The target was an HNH nuclease domain-containing protein from Streptomycetaceae. Its binding site combined an extended, glutamine-rich N-terminal segment with strands carrying basic and hydrophobic side chains, bordered by loops and by arginines on nearby helices.

Target sequence: MAEQQTQQPVPWAALATDASTVERYRSRVYDRGPDRCAFWLGAISDSGHGKLRAGSRKSGTSRVVTVHVLGYVIEHGAAALPEGHVVRHTCDESSCQLTSHWVAGQRLDNIRDYYARSHRAGHALNDVRGPDGRAVAIRDAILGALATGADVEAAIATAIAAGNPSGASQDTLF

The starting design was a 70-residue minibinder: HLKRYRIRIEYIPNDDPDRLRVIEGEVEAETPQEALNKAERILIAVLAAQGEDFDNFDTGYFATYLEDLP

Structure prediction before any mutation:
Amino acid sequence: MAEQQTQQPVPWAALATDASTVERYRSRVYDRGPDRCAFWLGAISDSGHGKLRAGSRKSGTSRVVTVHVLGYVIEHGAAALPEGHVVRHTCDESSCQLTSHWVAGQRLDNIRDYYARSHRAGHALNDVRGPDGRAVAIRDAILGALATGADVEAAIATAIAAGNPSGASQDTLF
Amino acid sequence: HLKRYRIRIEYIPNDDPDRLRVIEGEVEAETPQEALNKAERILIAVLAAQGEDFDNFDTGYFATYLEDLP
């Protein structure tokens, strides 16, 4: 039985073209160049997804939104996200903001792909802290390294390694 | 008539925009929109009890149908 959730409608077209909202979004993305996950540096939910206060009360558009969905509609326009579609991460990194790692589609397509992908240490689906613990650890590592001038890529690698299962788990993941 | 909904309230203070706060609970309502309206009233009451102003937050409300009530 499909779970039926209702939300106050989100005015995606207005939000995606609101300069203040776009600036808030982009200021919280840590970009690492092509083909590497970009990480969210702002608020992170218990699902590991980024969240952002978007819009304004004055215009009636004030919302808390999921940031990779906002990023998707900024990039592709609100018409590219029809009702009933979700945006998923092909990298399985819940907080990733790299546009080439997003795909929109119907919810049912995710279940089979999920089980096929989970095989290696360091992979997001294999992190023992869950998606929220992983996303928070990576964010905090980036922010800490930036504050001290340390090597950010080394800090990310250390944060990811801390979520690896014990050494034996690499043999059993699928 | 009356139904049970699980509600989720997400809210972010204007002066700490990187802090997500969440309240989850259940309400009885006839429609999902009524459940969303009750979620907002709950947040207003919670913030008032904490001495905080509702207008200093951006909010998101969600309601998930659970079951019909007798």

All structures and binding effects were computed rather than measured, and they may be mistaken.

## Round 1: position 60

Glutamine in place of Gly60, in the binder's third strand, gave a large predicted gain over the starting design. Glycine had only grazed target Val64. Glutamine rested against target Val64 and Gln8 and hydrogen-bonded to the Gln8 backbone, probably filling a gap between the target's strand and its N-terminal segment. This variant became the current lead.

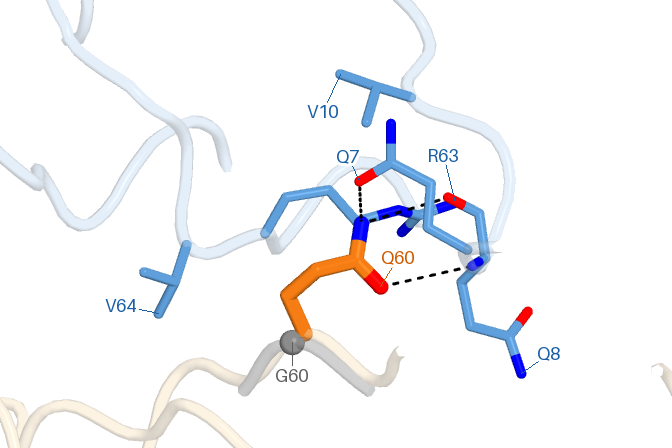
Glutamine (orange) in place of binder Gly60 (gray), with target residues including Gln8 and Val64 in blue. These views use one predicted model apiece and draw its polar contacts as dashes; some don't hold up in repeat predictions, and the text doesn't count them.

## Round 2: position 18

Lysine in place of Asp18, in a binder loop, was predicted to be strongly deleterious and was not kept. Aspartate had formed a salt bridge with target Arg28, whereas the variant could not be placed reliably on the target. Reversing the charge likely turned attraction into repulsion.

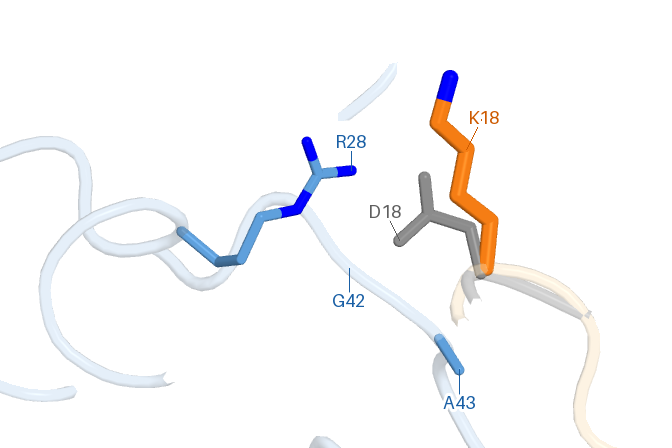
Lysine in place of binder Asp18, overlaid on the earlier design's pose, with target Arg28, Gly42 and Ala43.

## Round 3: position 8

With tryptophan in place of Arg8, in the binder's first strand, predicted binding was weaker than for the current lead. The arginine had made a salt bridge with target Asp46, which the uncharged ring scarcely reached. Binder Glu24 no longer lay near the like-charged Asp46, but this apparently did not offset the lost ion pair. Arg8 was retained.

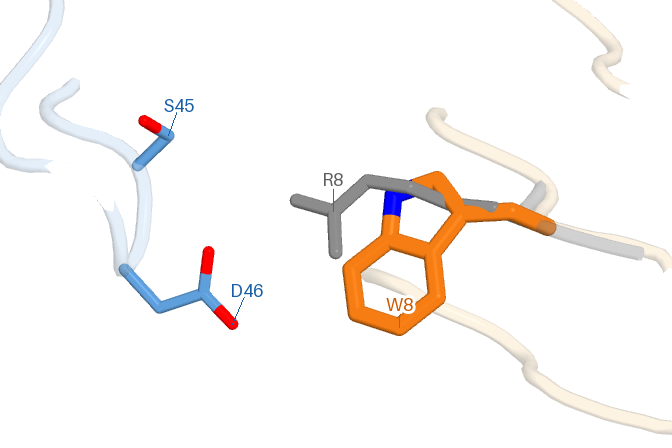
Tryptophan in place of binder Arg8, with target Ser45 and Asp46.

## Round 4: position 62

Isoleucine in place of Phe62, in the binder's third strand, was predicted to be neutral. Phenylalanine had lain against target Gln5 and Gln7, while isoleucine kept only Gln5. Binder Gln60 gained contact with target Gln7, and binder Thr64 hydrogen-bonded to target Gln5, which may have compensated. The current lead was unchanged.

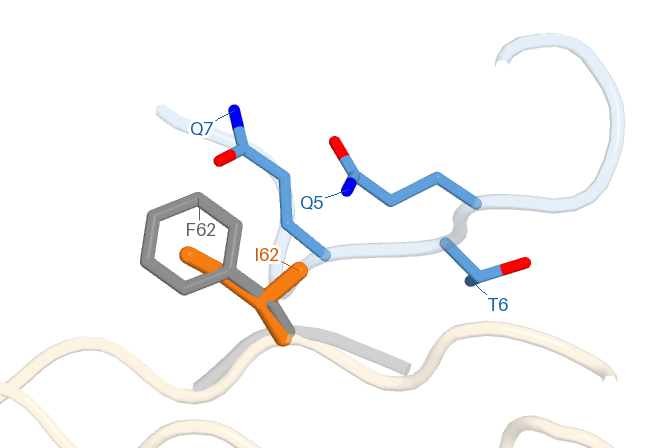
Isoleucine in place of binder Phe62, with target Gln5, Thr6 and Gln7.

## Round 5: position 20

Valine in place of Leu20, in a binder loop, was inferior by the score and was set aside. Like leucine, valine contacted target Ser45 and Lys51, and it added target Ala43, while binder Asp18 gained contact with target Gly42. These contacts did not explain the loss, although the shorter, branched side chain may have fitted less well.

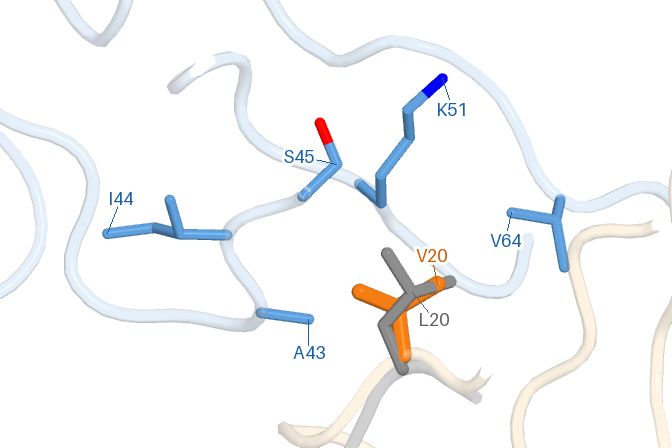
Valine in place of binder Leu20, with target residues including Ala43, Ser45 and Lys51.

## Round 6: position 10

Isoleucine in place of Glu10, in the binder's first strand, produced a large predicted loss. Glutamate had lain alongside target Lys51 and formed a salt bridge with it. The variant had no dependable binding pose, plausibly because a hydrocarbon side chain offered the lysine no countercharge. Glu10 stayed.

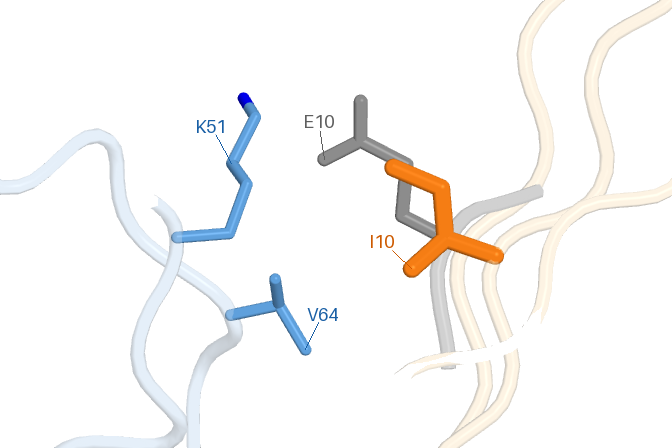
Isoleucine in place of binder Glu10, with target Lys51 and Val64.

## Round 7: position 33

Arginine in place of Gln33, in the binder's helix, left predicted binding essentially unchanged. Neither residue made a persistent contact with the target, so the added charge had no evident partner there. The edit was not carried forward.

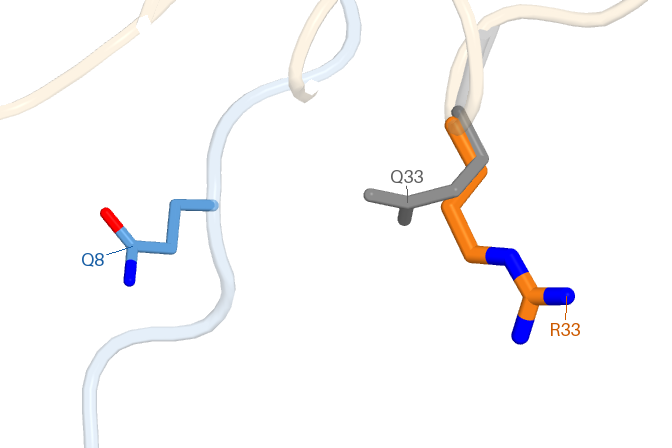
Arginine in place of binder Gln33, with target Gln8.

## Round 8: position 13

Alanine in place of Pro13, in the binder's first strand, was predicted to be beneficial, and the variant became the current lead. Both residues only brushed target Arg53. Binder Asp18 gained contact with target Gly42, binder Glu10 lost its packing against target Lys51 but kept the salt bridge, and binder Asp55 lost a salt bridge with target Arg57.

These changes gave no clear account of the gain. Proline restricts the backbone and lacks an amide hydrogen, so alanine may have suited the strand better.

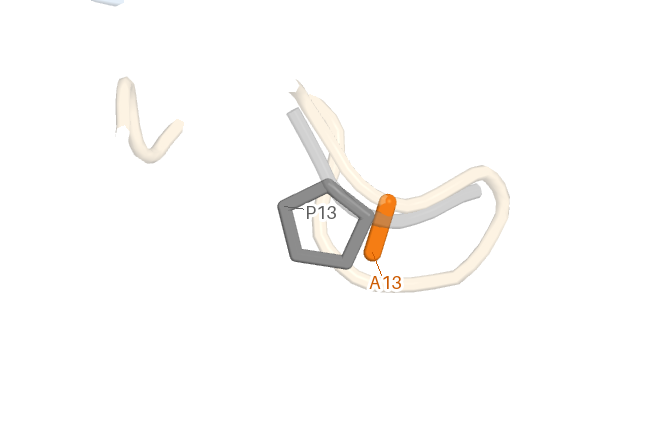
Alanine in place of binder Pro13, with no target residue near enough to be drawn.

## Round 9: position 19

Phenylalanine in place of Arg19, in a binder loop, was level with the current lead by the score and was not adopted. Each side chain had only marginal contact with target Ala43, suggesting that neither a charge nor a ring contributed much here.

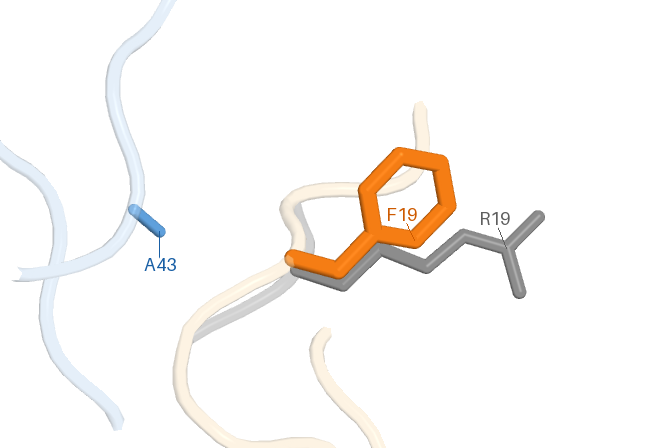
Phenylalanine in place of binder Arg19, with target Ala43.

## Round 10: position 20

With asparagine in place of Leu20, in the same loop, predicted binding was much weaker. Asparagine kept leucine's contact with target Lys51 but lost Ser45. The binder also shifted on the target, and its Leu36 lost contact with target Gln7. Together with the valine result, this suggested that both the length and the hydrophobicity of leucine mattered, and Leu20 remained.

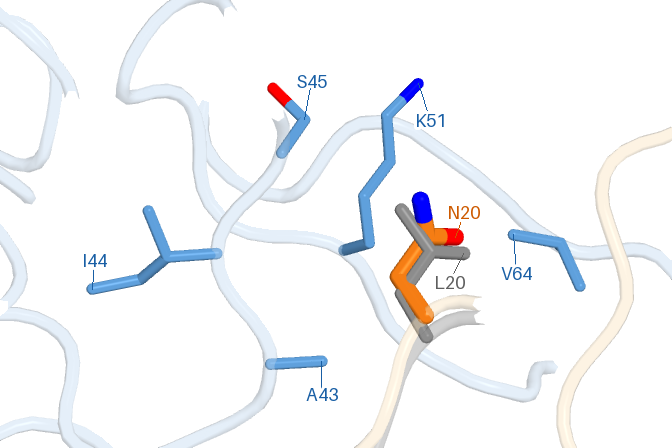
Asparagine in place of binder Leu20, with target residues including Ser45 and Lys51.

## Round 11: position 12

Leucine in place of Ile12, in the binder's first strand, brought no clear predicted gain or loss. Isoleucine had nestled against target Lys51, Leu52, Arg53 and Val64, and leucine kept all but Lys51. Binder Glu24 also ceased to lie close to target Asp46. The patch appeared to accept either aliphatic isomer, and the current lead kept Ile12.

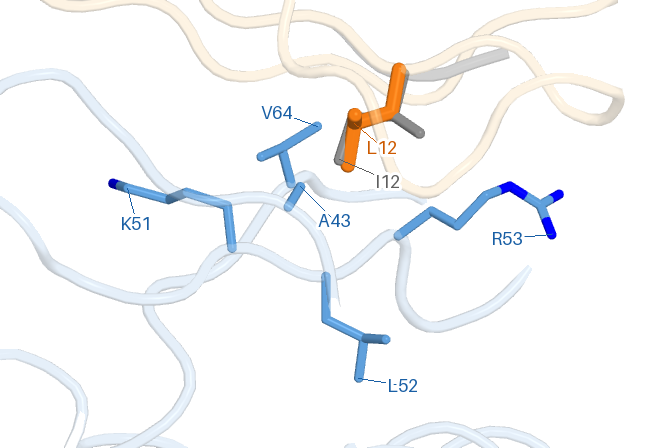
Leucine in place of binder Ile12, with target residues including Lys51, Leu52, Arg53 and Val64.

## Round 12: position 17

Serine in place of Pro17, in a binder loop, was predicted to be neutral. Serine preserved proline's packing against target Arg53 and added a hydrogen bond to it. Binder Asn14 meanwhile traded its packing against that arginine for a backbone hydrogen bond. The new bonds may have done little more than replace bonds to water. The edit was not kept.

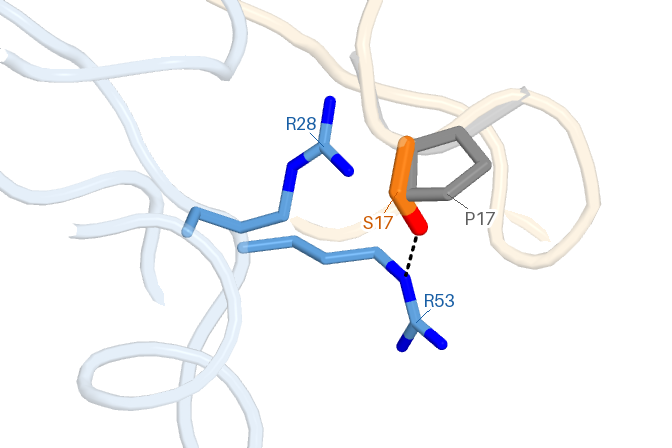
Serine in place of binder Pro17, with target Arg28 and Arg53.

## Round 13: position 10

With aspartate in place of Glu10, in the binder's first strand, predicted binding was about the same. The shorter acid maintained the salt bridge with target Lys51 and also contacted target Val64. Set beside the isoleucine result, this implied that negative charge mattered more than side-chain length. Glutamate remained in the current lead.

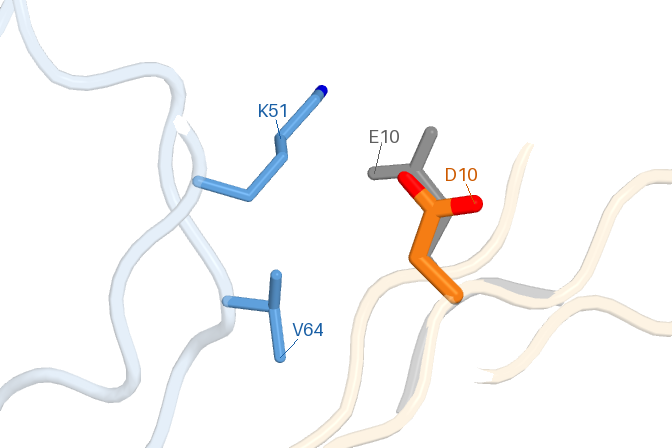
Aspartate in place of binder Glu10, with target Lys51 and Val64.

## Round 14: position 58

Alanine in place of Asp58, in the binder's third strand, was superior by the score and was carried into the current lead. Aspartate had formed a salt bridge with target Arg53 and a hydrogen bond with target Ser62. Alanine lost both and kept only the packing against Arg53. Binder Asn14 and Pro17 also lost contacts with that arginine.

Binder Asp55, however, gained a salt bridge and a backbone hydrogen bond with target Arg57. Better seating of the loop before the strand may therefore have outweighed the losses.

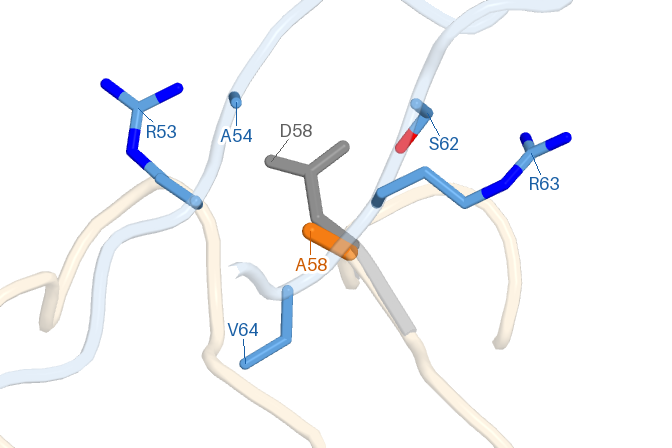
Alanine in place of binder Asp58, with target residues including Arg53 and Ser62.

## Round 15: position 17

Methionine in place of Pro17, in a binder loop, made no appreciable difference by the score. In the current lead, proline only skimmed target Ala43 and Arg53, whereas methionine lay against target Arg24 and Arg53. As with serine, extra contact brought no predicted gain, suggesting a tolerant position. Pro17 was retained.

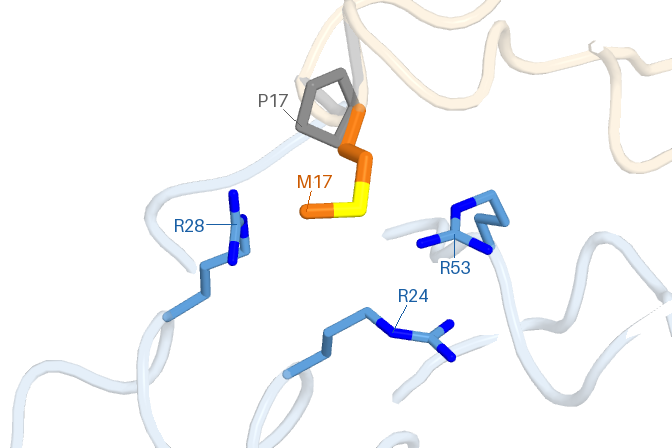
Methionine in place of binder Pro17, with target Arg24, Arg28 and Arg53.

## Round 16: position 62

Leucine in place of Phe62, in the binder's third strand, was predicted to be neutral and was not adopted. Leucine preserved the contacts with target Gln5 and Gln7. Binder Ala58, Gln60 and Tyr61 gained packing against target Arg63, Gln7 and Gln8, respectively, while binder Leu36 lost target Gln7. As with isoleucine, the aromatic ring seemed dispensable.

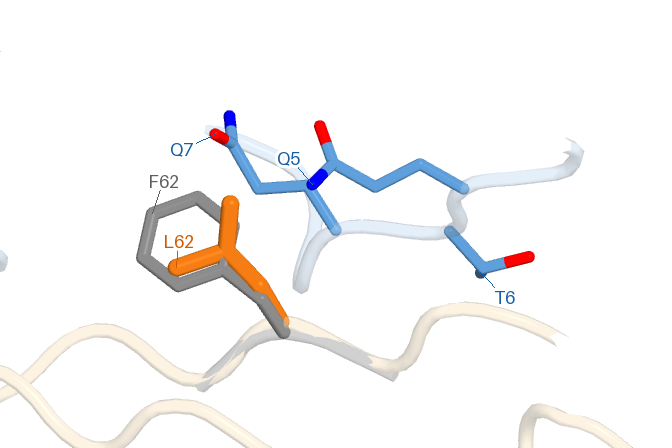
Leucine in place of binder Phe62, with target Gln5, Thr6 and Gln7.

## The resulting design

The best design overall carried glutamine in place of Gly60, alanine in place of Pro13 and alanine in place of Asp58. It was far superior to the starting design by the score, and its interface was predicted with confidence.

Its sequence was: HLKRYRIRIEYIANDDPDRLRVIEGEVEAETPQEALNKAERILIAVLAAQGEDFDNFATQYFATYLEDLP

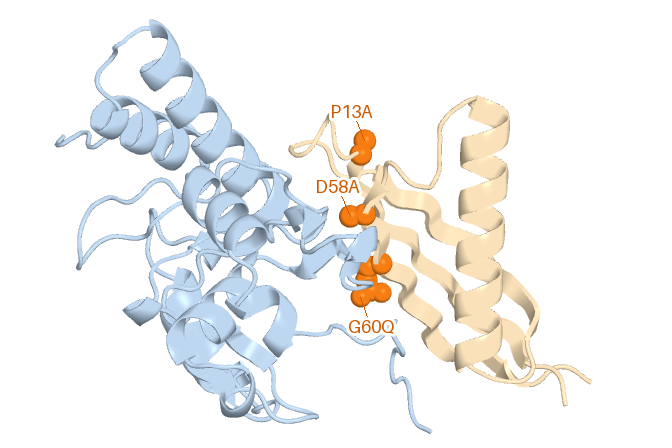
The whole final complex, with the target in pale blue, the binder in pale orange and side chains that differ from the start as orange spheres.

## What the predictions favored

The favored binder ran its third strand along the target, with backbone hydrogen bonds from binder Thr59, Tyr61 and Ala63 to target Val64, Gln8 and Thr6, respectively. On that strand, the predictions preferred glutamine to glycine at position 60 and alanine to aspartate at 58, and accepted any of the sizeable hydrophobic residues tried at 62. Nearby, binder Phe54, Asp55 and Phe57 held target Arg57, although these positions were not edited.

Elsewhere, the predictions favored matched charges: binder Arg8 opposite target Asp46, either acid at binder position 10 opposite target Lys51, and binder Asp18 opposite target Arg28. Nonpolar packing was best served by isoleucine or leucine at binder position 12 and leucine at 20, and alanine was preferred to proline at 13. Binder positions 17, 19 and 33 tolerated the edits tried. By these predictions, the changes to avoid were removing or reversing the matched charges at binder positions 8, 10 and 18, and putting a shorter or polar side chain in place of Leu20.